# Tuning a minibinder against a DUF3247 family protein

The surface this binder covers is a patch of β-strands and neighbouring loops, mixing charged and hydrophobic side chains and bordered by a proline-rich stretch. It belongs to a DUF3247 family protein from Xanthomonadaceae, and the binder is a helical miniprotein of 90 residues.

Target sequence: MSREAPRVHVEAAALKRLEALALQLPQDAQVRLHLDDGSELCGLVSATPSVQAFYDADGREGMNAVLRLESFLDDGRAHAGGDHYLWLDRIRAVERLPNPSPPEPSTRRHPPDPNAPTRE

Starting binder: SLKEEVYKLLEKIIEIMAEYLPEEEIEELKEAIKNIPEEEFERVLEFAKNFLENYKNEGFSENRIYFYFYKLMYLIEGSGEYYYKYKKAQ

Co-folded model of the target and the binder:
Amino acid sequence: MSREAPRVHVEAAALKRLEALALQLPQDAQVRLHLDDGSELCGLVSATPSVQAFYDADGREGMNAVLRLESFLDDGRAHAGGDHYLWLDRIRAVERLPNPSPPEPSTRRHPPDPNAPTRE
Amino acid sequence: SLKEEVYKLLEKIIEIMAEYLPEEEIEELKEAIKNIPEEEFERVLEFAKNFLENYKNEGFSENRIYFYFYKLMYLIEGSGEYYYKYKKAQ
Repeated sequence: MSREAPRVHVEAAALKRLEALALQLPQDAQVRLHLDDGSELCGLVSATPSVQAFYDADGREGMNAVLRLESFLDDGRAHAGGDHYLWLDRIRAVERLPNPSPPEPSTRRHPPDPNAPTRE
Repeated sequence: SLKEEVYKLLEKIIEIMAEYLPEEEIEELKEAIKNIPEEEFERVLEFAKNFLENYKNEGFSENRIYFYFYKLMYLIEGSGEYYYKYKKAQ
């Protein structure tokens, strides 16, 4: 049986948009998603989404993509695992967030450069 | 048992993370796992299975290792310190 999606897209402009969104969602990126209902979702992209063929409820064939996103929190507690799965066409905008850095044991905001002039 | 499986998987995770994290952070994690709350073992198991399956299939960048380290410590200890550290890094 065919893979089902709630919506599928066949127009060239929509396909270009889906591919452009996928390019903003490389594996391991941390992102804030702005969804079509006005809500936001933040997390780590678990795998680059792939634009593929699906069938909608009316049996029409078209393109969409599923994003696997892993959030840090779930209801105020650490999210144990398991990904959020969302359809790429729900995304209005992708904002890239900074990657986490390892803990820095002894710096205020910027680590001093021992070879730099005394600007710190 | 649930606990035995959790500890087995966490041992593997610690070996992986040790390639990326300072020894002090790894020792902190080793101490934390000794005191996993009883009610968290199922969630830690789910985390551990997800971690190892994804690592096997995809490999991880340093950033993904750091994300998982902060998340695991927060999951085990329940302390806002690791969530705060994670948010500050963003």

Every structure and binding effect described here was predicted by computer, not measured. In each round, a script made one or two swaps in the parent sequence, the best design up to that point.

## 1. Phe67Ala + Tyr68Trp

In the binder's fourth helix, Phe67 rested against the target's Leu44, Glu70, Phe72 and Pro100, while Tyr68 hydrogen-bonded to that same glutamate. The variant scored far below the starting design and was dropped.

No reliable binding arrangement emerged. Removing the phenyl ring may have hollowed out the interface, though the bulky tryptophan could also have been responsible.

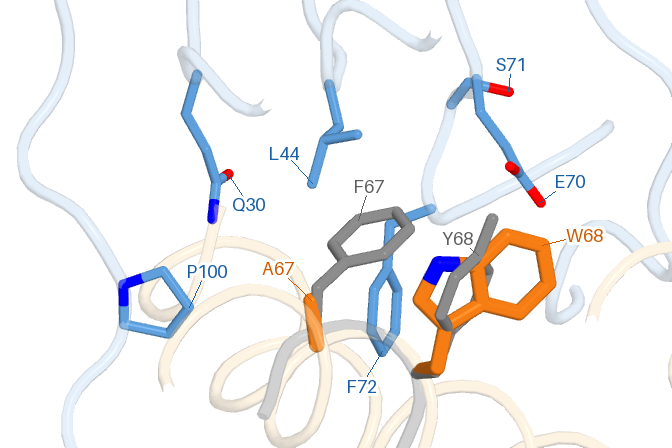
Phe67Ala + Tyr68Trp overlaid on the earlier complex near Leu44, Glu70, Phe72 and Pro100, with old side chains gray, new ones orange and target residues blue. Throughout, dashed lines are the polar contacts of just the one model drawn; the text follows the consensus of the predictions, so the two can differ.

## 2. Asn63Val + Ala89Pro

Asn63, early in helix 4, touched the target's Asn99, and Ala89, in the binder's tail, touched target Pro100. The modelled interface improved, and this variant became the parent sequence.

Val63 now met Pro100, while Pro89 had no consistent partner. The binder repositioned, bringing its Leu21, Glu25 and Tyr66 against target Pro103. Nonpolar valine plausibly suits a proline neighbour, but the two swaps cannot be credited separately.

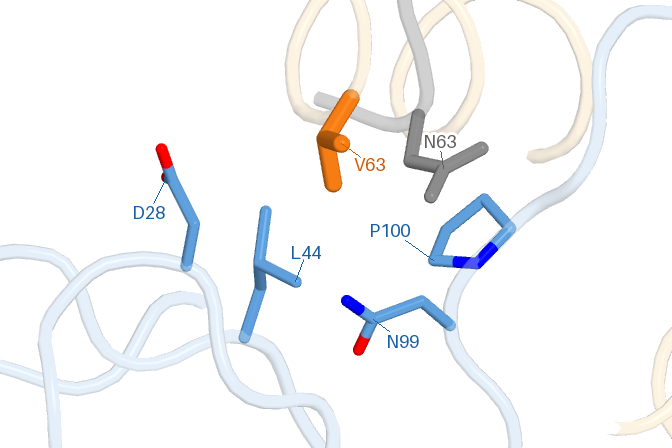
Asn63Val beside the target's Asp28, Leu44, Asn99 and Pro100.

## 3. Tyr68His

The binder's Tyr68 lay against target Glu70 and hydrogen-bonded to it. With histidine there, predicted affinity was essentially unchanged, so the parent sequence stayed.

His68 preserved both interactions, suggesting that one polar ring could stand in for another.

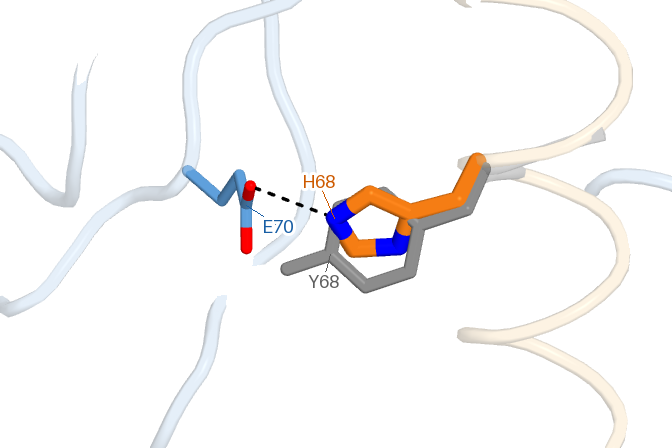
Tyr68His next to the target's Glu70.

## 4. Tyr66Ala

Tyr66, on helix 4, stretched along the target's Ser101, Pro102 and Pro103. The alanine variant came out behind in the prediction and was discarded.

Ala66 reached only target Pro100, and the binder's Leu21 and Phe69 lost hold of Pro103. Aromatic rings stack well against prolines, and a methyl group probably could not replace that broad surface.

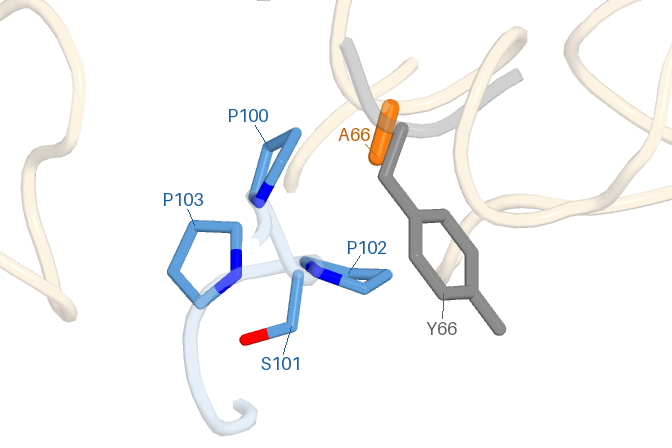
Tyr66Ala alongside the target's Pro100, Ser101, Pro102 and Pro103.

## 5. Leu75Arg

Late in helix 4, Leu75 made a hydrophobic contact with target Ala78. Arginine decreased predicted affinity, and leucine was retained.

Arg75 formed a salt bridge with target Asp74, but the binder moved, and its Arg43 lost a hydrogen bond to the Ala78 backbone. The new charge pair apparently did not repay the disturbed fit against this loop.

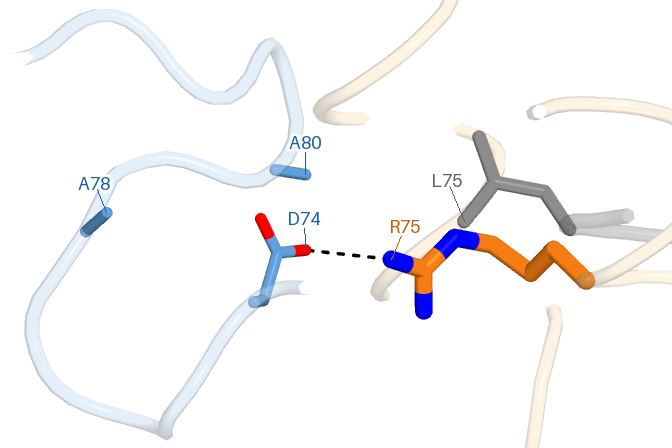
Leu75Arg near the target's Asp74, Ala78 and Ala80.

## 6. Phe67Leu + Pro89Leu

Phe67 sat among the target's Leu44, Glu70, Phe72 and Pro100, whereas the binder's Pro89 had no regular contact. This pair scored far below the parent sequence and went no further.

The complex could not be modelled with confidence. Leucine is hydrophobic but lacks phenylalanine's flat face, which may matter here, although the tail swap could have contributed.

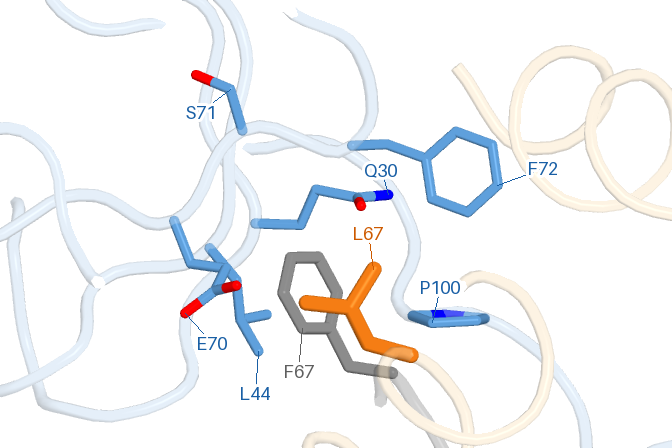
Phe67Leu among the target's Leu44, Glu70, Phe72 and Pro100.

## 7. Glu40Asp + Arg43Leu

On helix 3, Glu40 formed a salt bridge with target Arg77. The binder's Arg43 leaned on that arginine despite their like charges and hydrogen-bonded to the backbone of target Ala78. The modelled interface deteriorated, so neither swap was kept.

Asp40 found no lasting partner, and Leu43 merely grazed target Ala80. Aspartate was probably too short for the bridge, and leucine's side chain cannot donate a hydrogen bond. Either loss could explain the result.

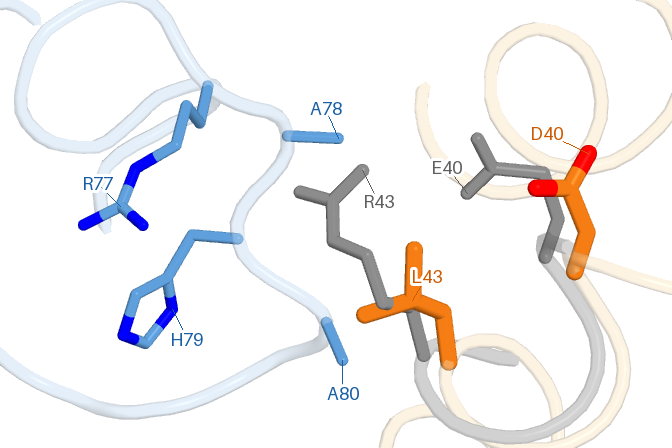
Glu40Asp + Arg43Leu facing the target's Arg77, Ala78, His79 and Ala80.

## 8. Lys71Trp

Lys71, in helix 4, paired with target Glu70, touched Phe72 and hydrogen-bonded to the target backbone at Ser71 and His79. Predicted affinity decreased sharply with tryptophan, which was rejected.

The prediction gave no trustworthy placement for the binder. A rigid, neutral ring is presumably a poor substitute for a flexible chain whose charged tip serves several acceptors at once.

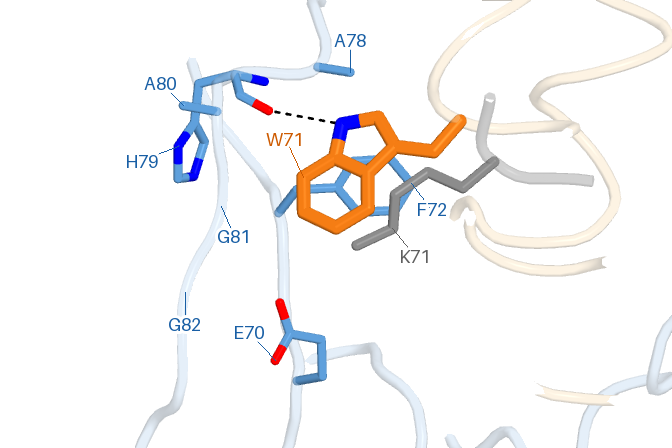
Lys71Trp near the target's Glu70, Phe72 and His79.

## 9. Tyr86Ala

Tyr86, on helix 5, had no persistent contact with the target in this parent sequence. The alanine variant scored about level and was not adopted.

The binder resettled, letting Ala86 touch target Phe72 and hydrogen-bond through its backbone to target Gln30. The tyrosine ring seemed dispensable in this setting.

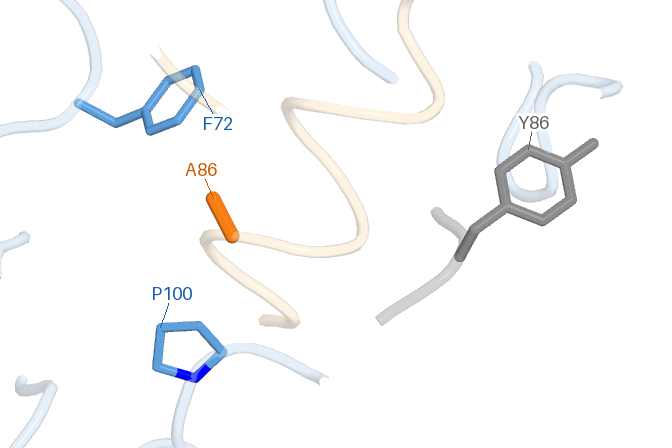
Tyr86Ala near the target's Phe72 and Pro100, with the old binder overlaid on the new arrangement.

## 10. Arg64Gln

Arg64, on helix 4, formed a salt bridge with target Asp28, lay over Leu44 and Ser46, and hydrogen-bonded to the backbone of target Val45. Glutamine came out behind in the prediction, leaving the parent sequence in place.

Of those contacts, Gln64 kept only Leu44, and the binder shifted. Arginine's reach and charge both appear useful across these strands.

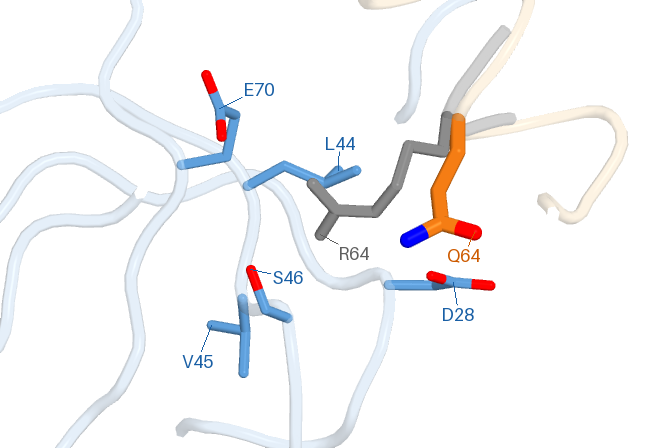
Arg64Gln against the target's Asp28, Leu44, Val45 and Ser46.

## 11. Phe67Met + Glu77Ala

This round changed Phe67, nestled against the target's Leu44, Glu70, Phe72 and Pro100, along with the binder's Glu77, which bridged to target Arg109. The variant fell far behind in the prediction and was set aside.

No dependable complex was obtained. Flexible methionine may not fill the space as a ring does, but a salt bridge was removed at the same time.

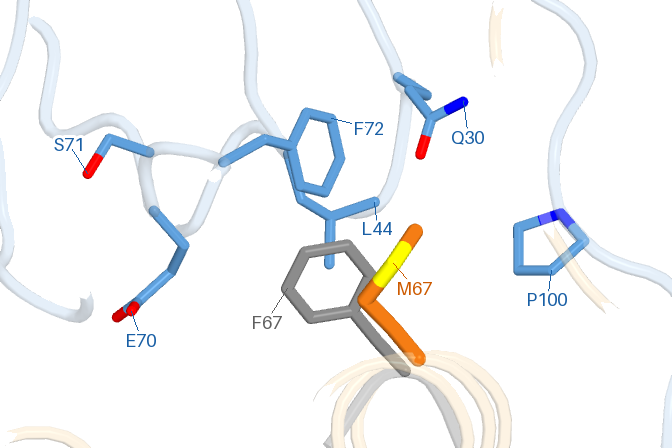
Phe67Met surrounded by the target's Leu44, Glu70, Phe72 and Pro100.

## 12. Glu46Arg + Lys71Gln

Glu46, on helix 3, touched the target's Ala80 and Gly81, while the binder's Lys71 linked target Glu70 to the Ser71 and His79 backbone. Predicted affinity decreased, and both swaps were abandoned.

In the repositioned binder, Arg46 retained only Ala80, and Gln71 touched only target Phe72. Losing lysine's polar network is a likely cause, consistent with round 8, though Arg46 may share the responsibility.

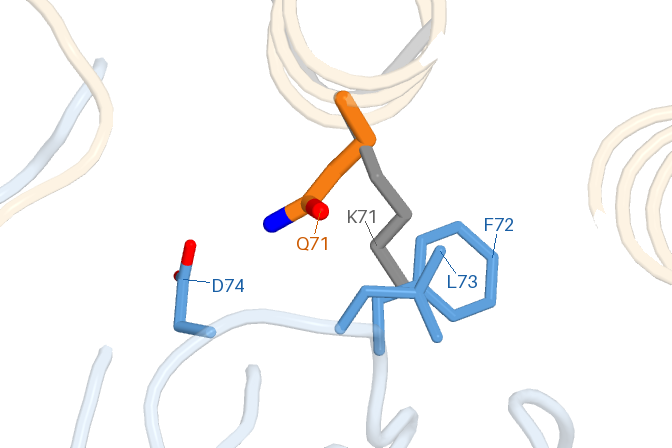
Lys71Gln by the target's Phe72, Leu73 and Asp74, with the old binder overlaid on the new arrangement.

## 13. Phe67Leu + Gly78Lys

Leucine again replaced Phe67 at its site beside target Leu44 and Phe72. It was paired with a swap at Gly78, a binder loop residue with no stable target contact. The design scored far below the parent sequence and was not carried forward.

Its binding mode was left unresolved. Replacing glycine can strain a turn, but every variant lacking Phe67 had fared this way regardless of the accompanying swap, which points to the ring.

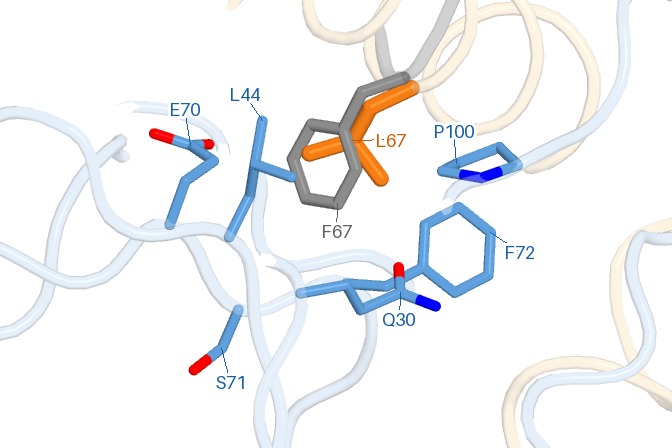
Phe67Leu beside the target's Leu44, Glu70, Phe72 and Pro100.

## 14. Tyr68Lys

The binder's Tyr68 offered target Glu70 a neutral hydrogen bond and some ring contact. With lysine, predicted affinity increased substantially, making this the new parent sequence.

Lys68 formed a salt bridge with Glu70. As the binder adjusted, its Val63 gained contact with target Leu44, and its Phe67 with target Ser71. Since mostly neutral histidine had made little difference, a full positive charge was probably what helped.

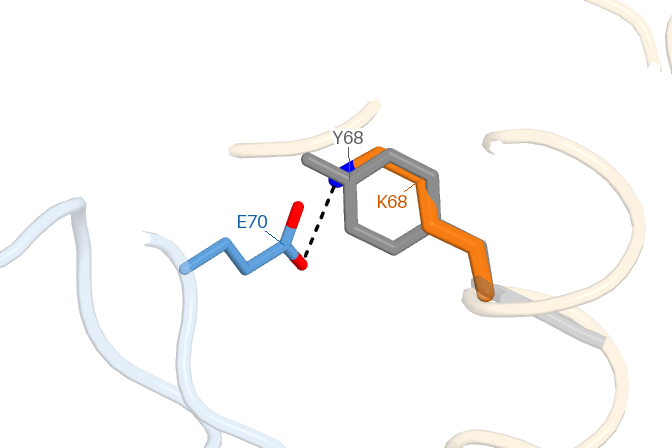
Tyr68Lys facing the target's Glu70.

## 15. Phe69Tyr + Lys87Val

Phe69, on helix 4, touched target Pro103, and Lys87, on helix 5, sat near the likewise positive target Arg32. The variant came out ahead in the prediction and took over as the parent sequence.

Tyr69 made no consistent contact, while Val87 met target Phe72 and hydrogen-bonded through its backbone to target Gln30. The binder moved, pairing its Glu28 with target Arg108 and its Tyr86 backbone with that of target Ser101. Relief of charge repulsion is a plausible explanation, but neither swap was tested alone.

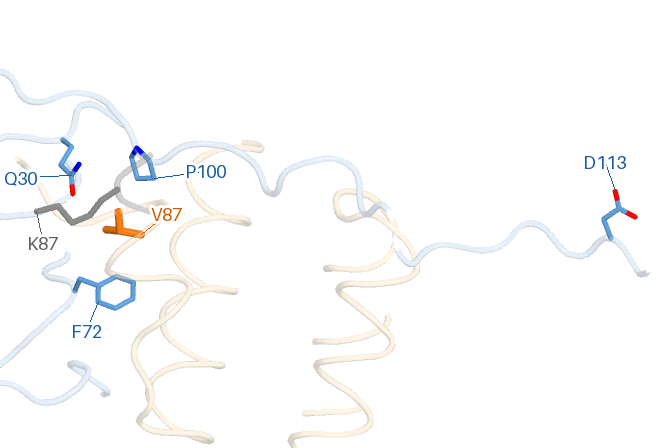
Lys87Val near the target's Gln30, Phe72 and Pro100.

## 16. Glu24Gln + Leu75Met

Glu24, on helix 2, only brushed the target's Ser106, Arg108 and Arg109, and the binder's Leu75 rested on target Ala78. The modelled interface deteriorated, and the parent sequence was kept.

Met75 touched both Ala78 and Ala80, but Gln24 had no regular partner, and the bridge from binder Glu28 to target Arg108 disappeared. Less negative charge may have weakened the attraction to these arginines, or methionine may fit less well than leucine.

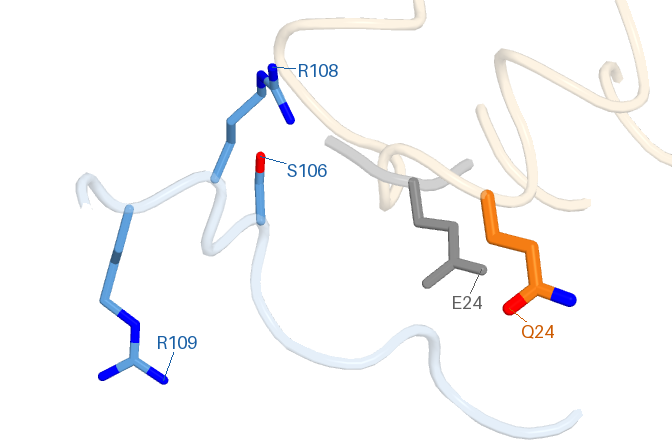
Glu24Gln near the target's Ser106, Arg108 and Arg109.

## 17. Val63Leu + Tyr86Gln

The binder's Val63 contacted target Asp28, Asn99 and Pro100. Its Tyr86 now lay along target Ser101 and Pro103, with a backbone hydrogen bond to the serine. Predicted affinity decreased steeply, so the pair was dropped.

Leu63 lost Asp28, and Gln86 only skimmed target Pro98 and Ser101. The binder's Val87 also lost its bond to target Gln30, and its Glu28 the bridge to target Arg108. Tyr86 may have gained importance since round 9, or the larger leucine may have disturbed the fit.

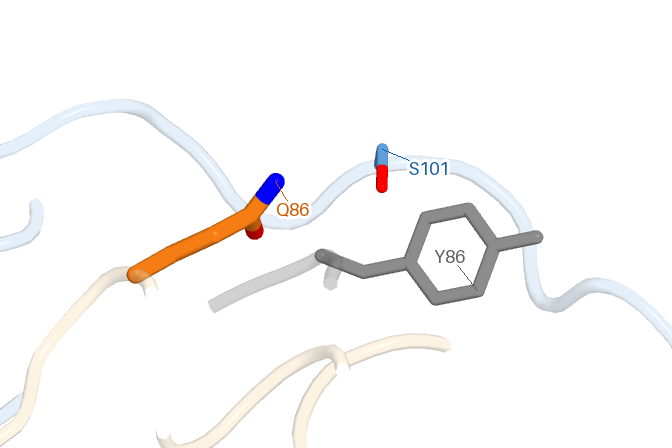
Tyr86Gln by the target's Ser101, with the old binder overlaid on the new arrangement.

## 18. Lys71Phe

The binder's Lys71 still held target Glu70 and the backbone of Ser71 and His79, while touching Phe72. Phenylalanine scored far below it and was not retained.

Phe71 touched the target's Phe72, Ala80 and Gly81 but made none of the polar bonds. The binder's Glu40 and Arg43 also let go of target Arg77. As with tryptophan, added hydrophobic surface apparently could not replace the charged tip.

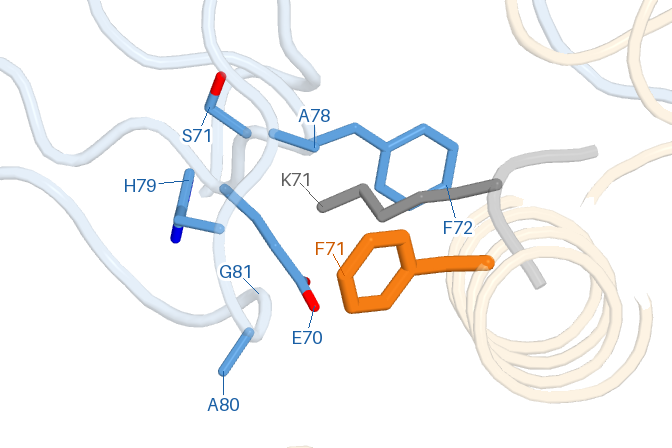
Lys71Phe among the target's Glu70, Ser71, Phe72, His79 and Ala80.

## What this target wants from a binder

The best design came from round 15 and carried Asn63Val + Tyr68Lys + Phe69Tyr + Lys87Val + Ala89Pro. It scored far above the starting design, with a confidently modelled interface.

Final binder: SLKEEVYKLLEKIIEIMAEYLPEEEIEELKEAIKNIPEEEFERVLEFAKNFLENYKNEGFSEVRIYFKYYKLMYLIEGSGEYYYKYVKPQ

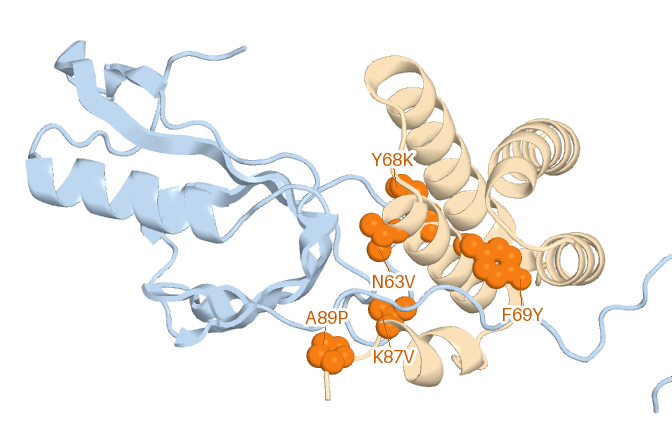
The final complex, with the target pale blue, the binder pale orange and side chains that differ from the start as orange spheres.

Above all, the predictions favor a helix that presents positive charges to the target's acidic residues: Lys68 and Lys71 toward target Glu70, and Arg64 toward both Asp28 and Glu70. Between them, they favor Phe67 against target Leu44 and Phe72, although that position was only ever changed alongside another. Tyr66 supplies a ring for the target's Pro102 and Pro103, and Leu75 a nonpolar contact for its Ala78.

At the edges, the evidence came from paired swaps and is less certain. It favors compact valines at binder positions 63 and 87, and keeping Glu40 and Arg43 against the target's Arg77–Ala78 loop. It also supports preserving acidic residues on helix 2, near target Arg108, and Tyr86 in the final arrangement.

The predictions argue against aromatic rings at binder position 71, neutralizing Arg64, trimming Tyr66 and putting arginine at 75. Replacing Phe67 or placing a positive charge beside target Arg32 also looks best avoided.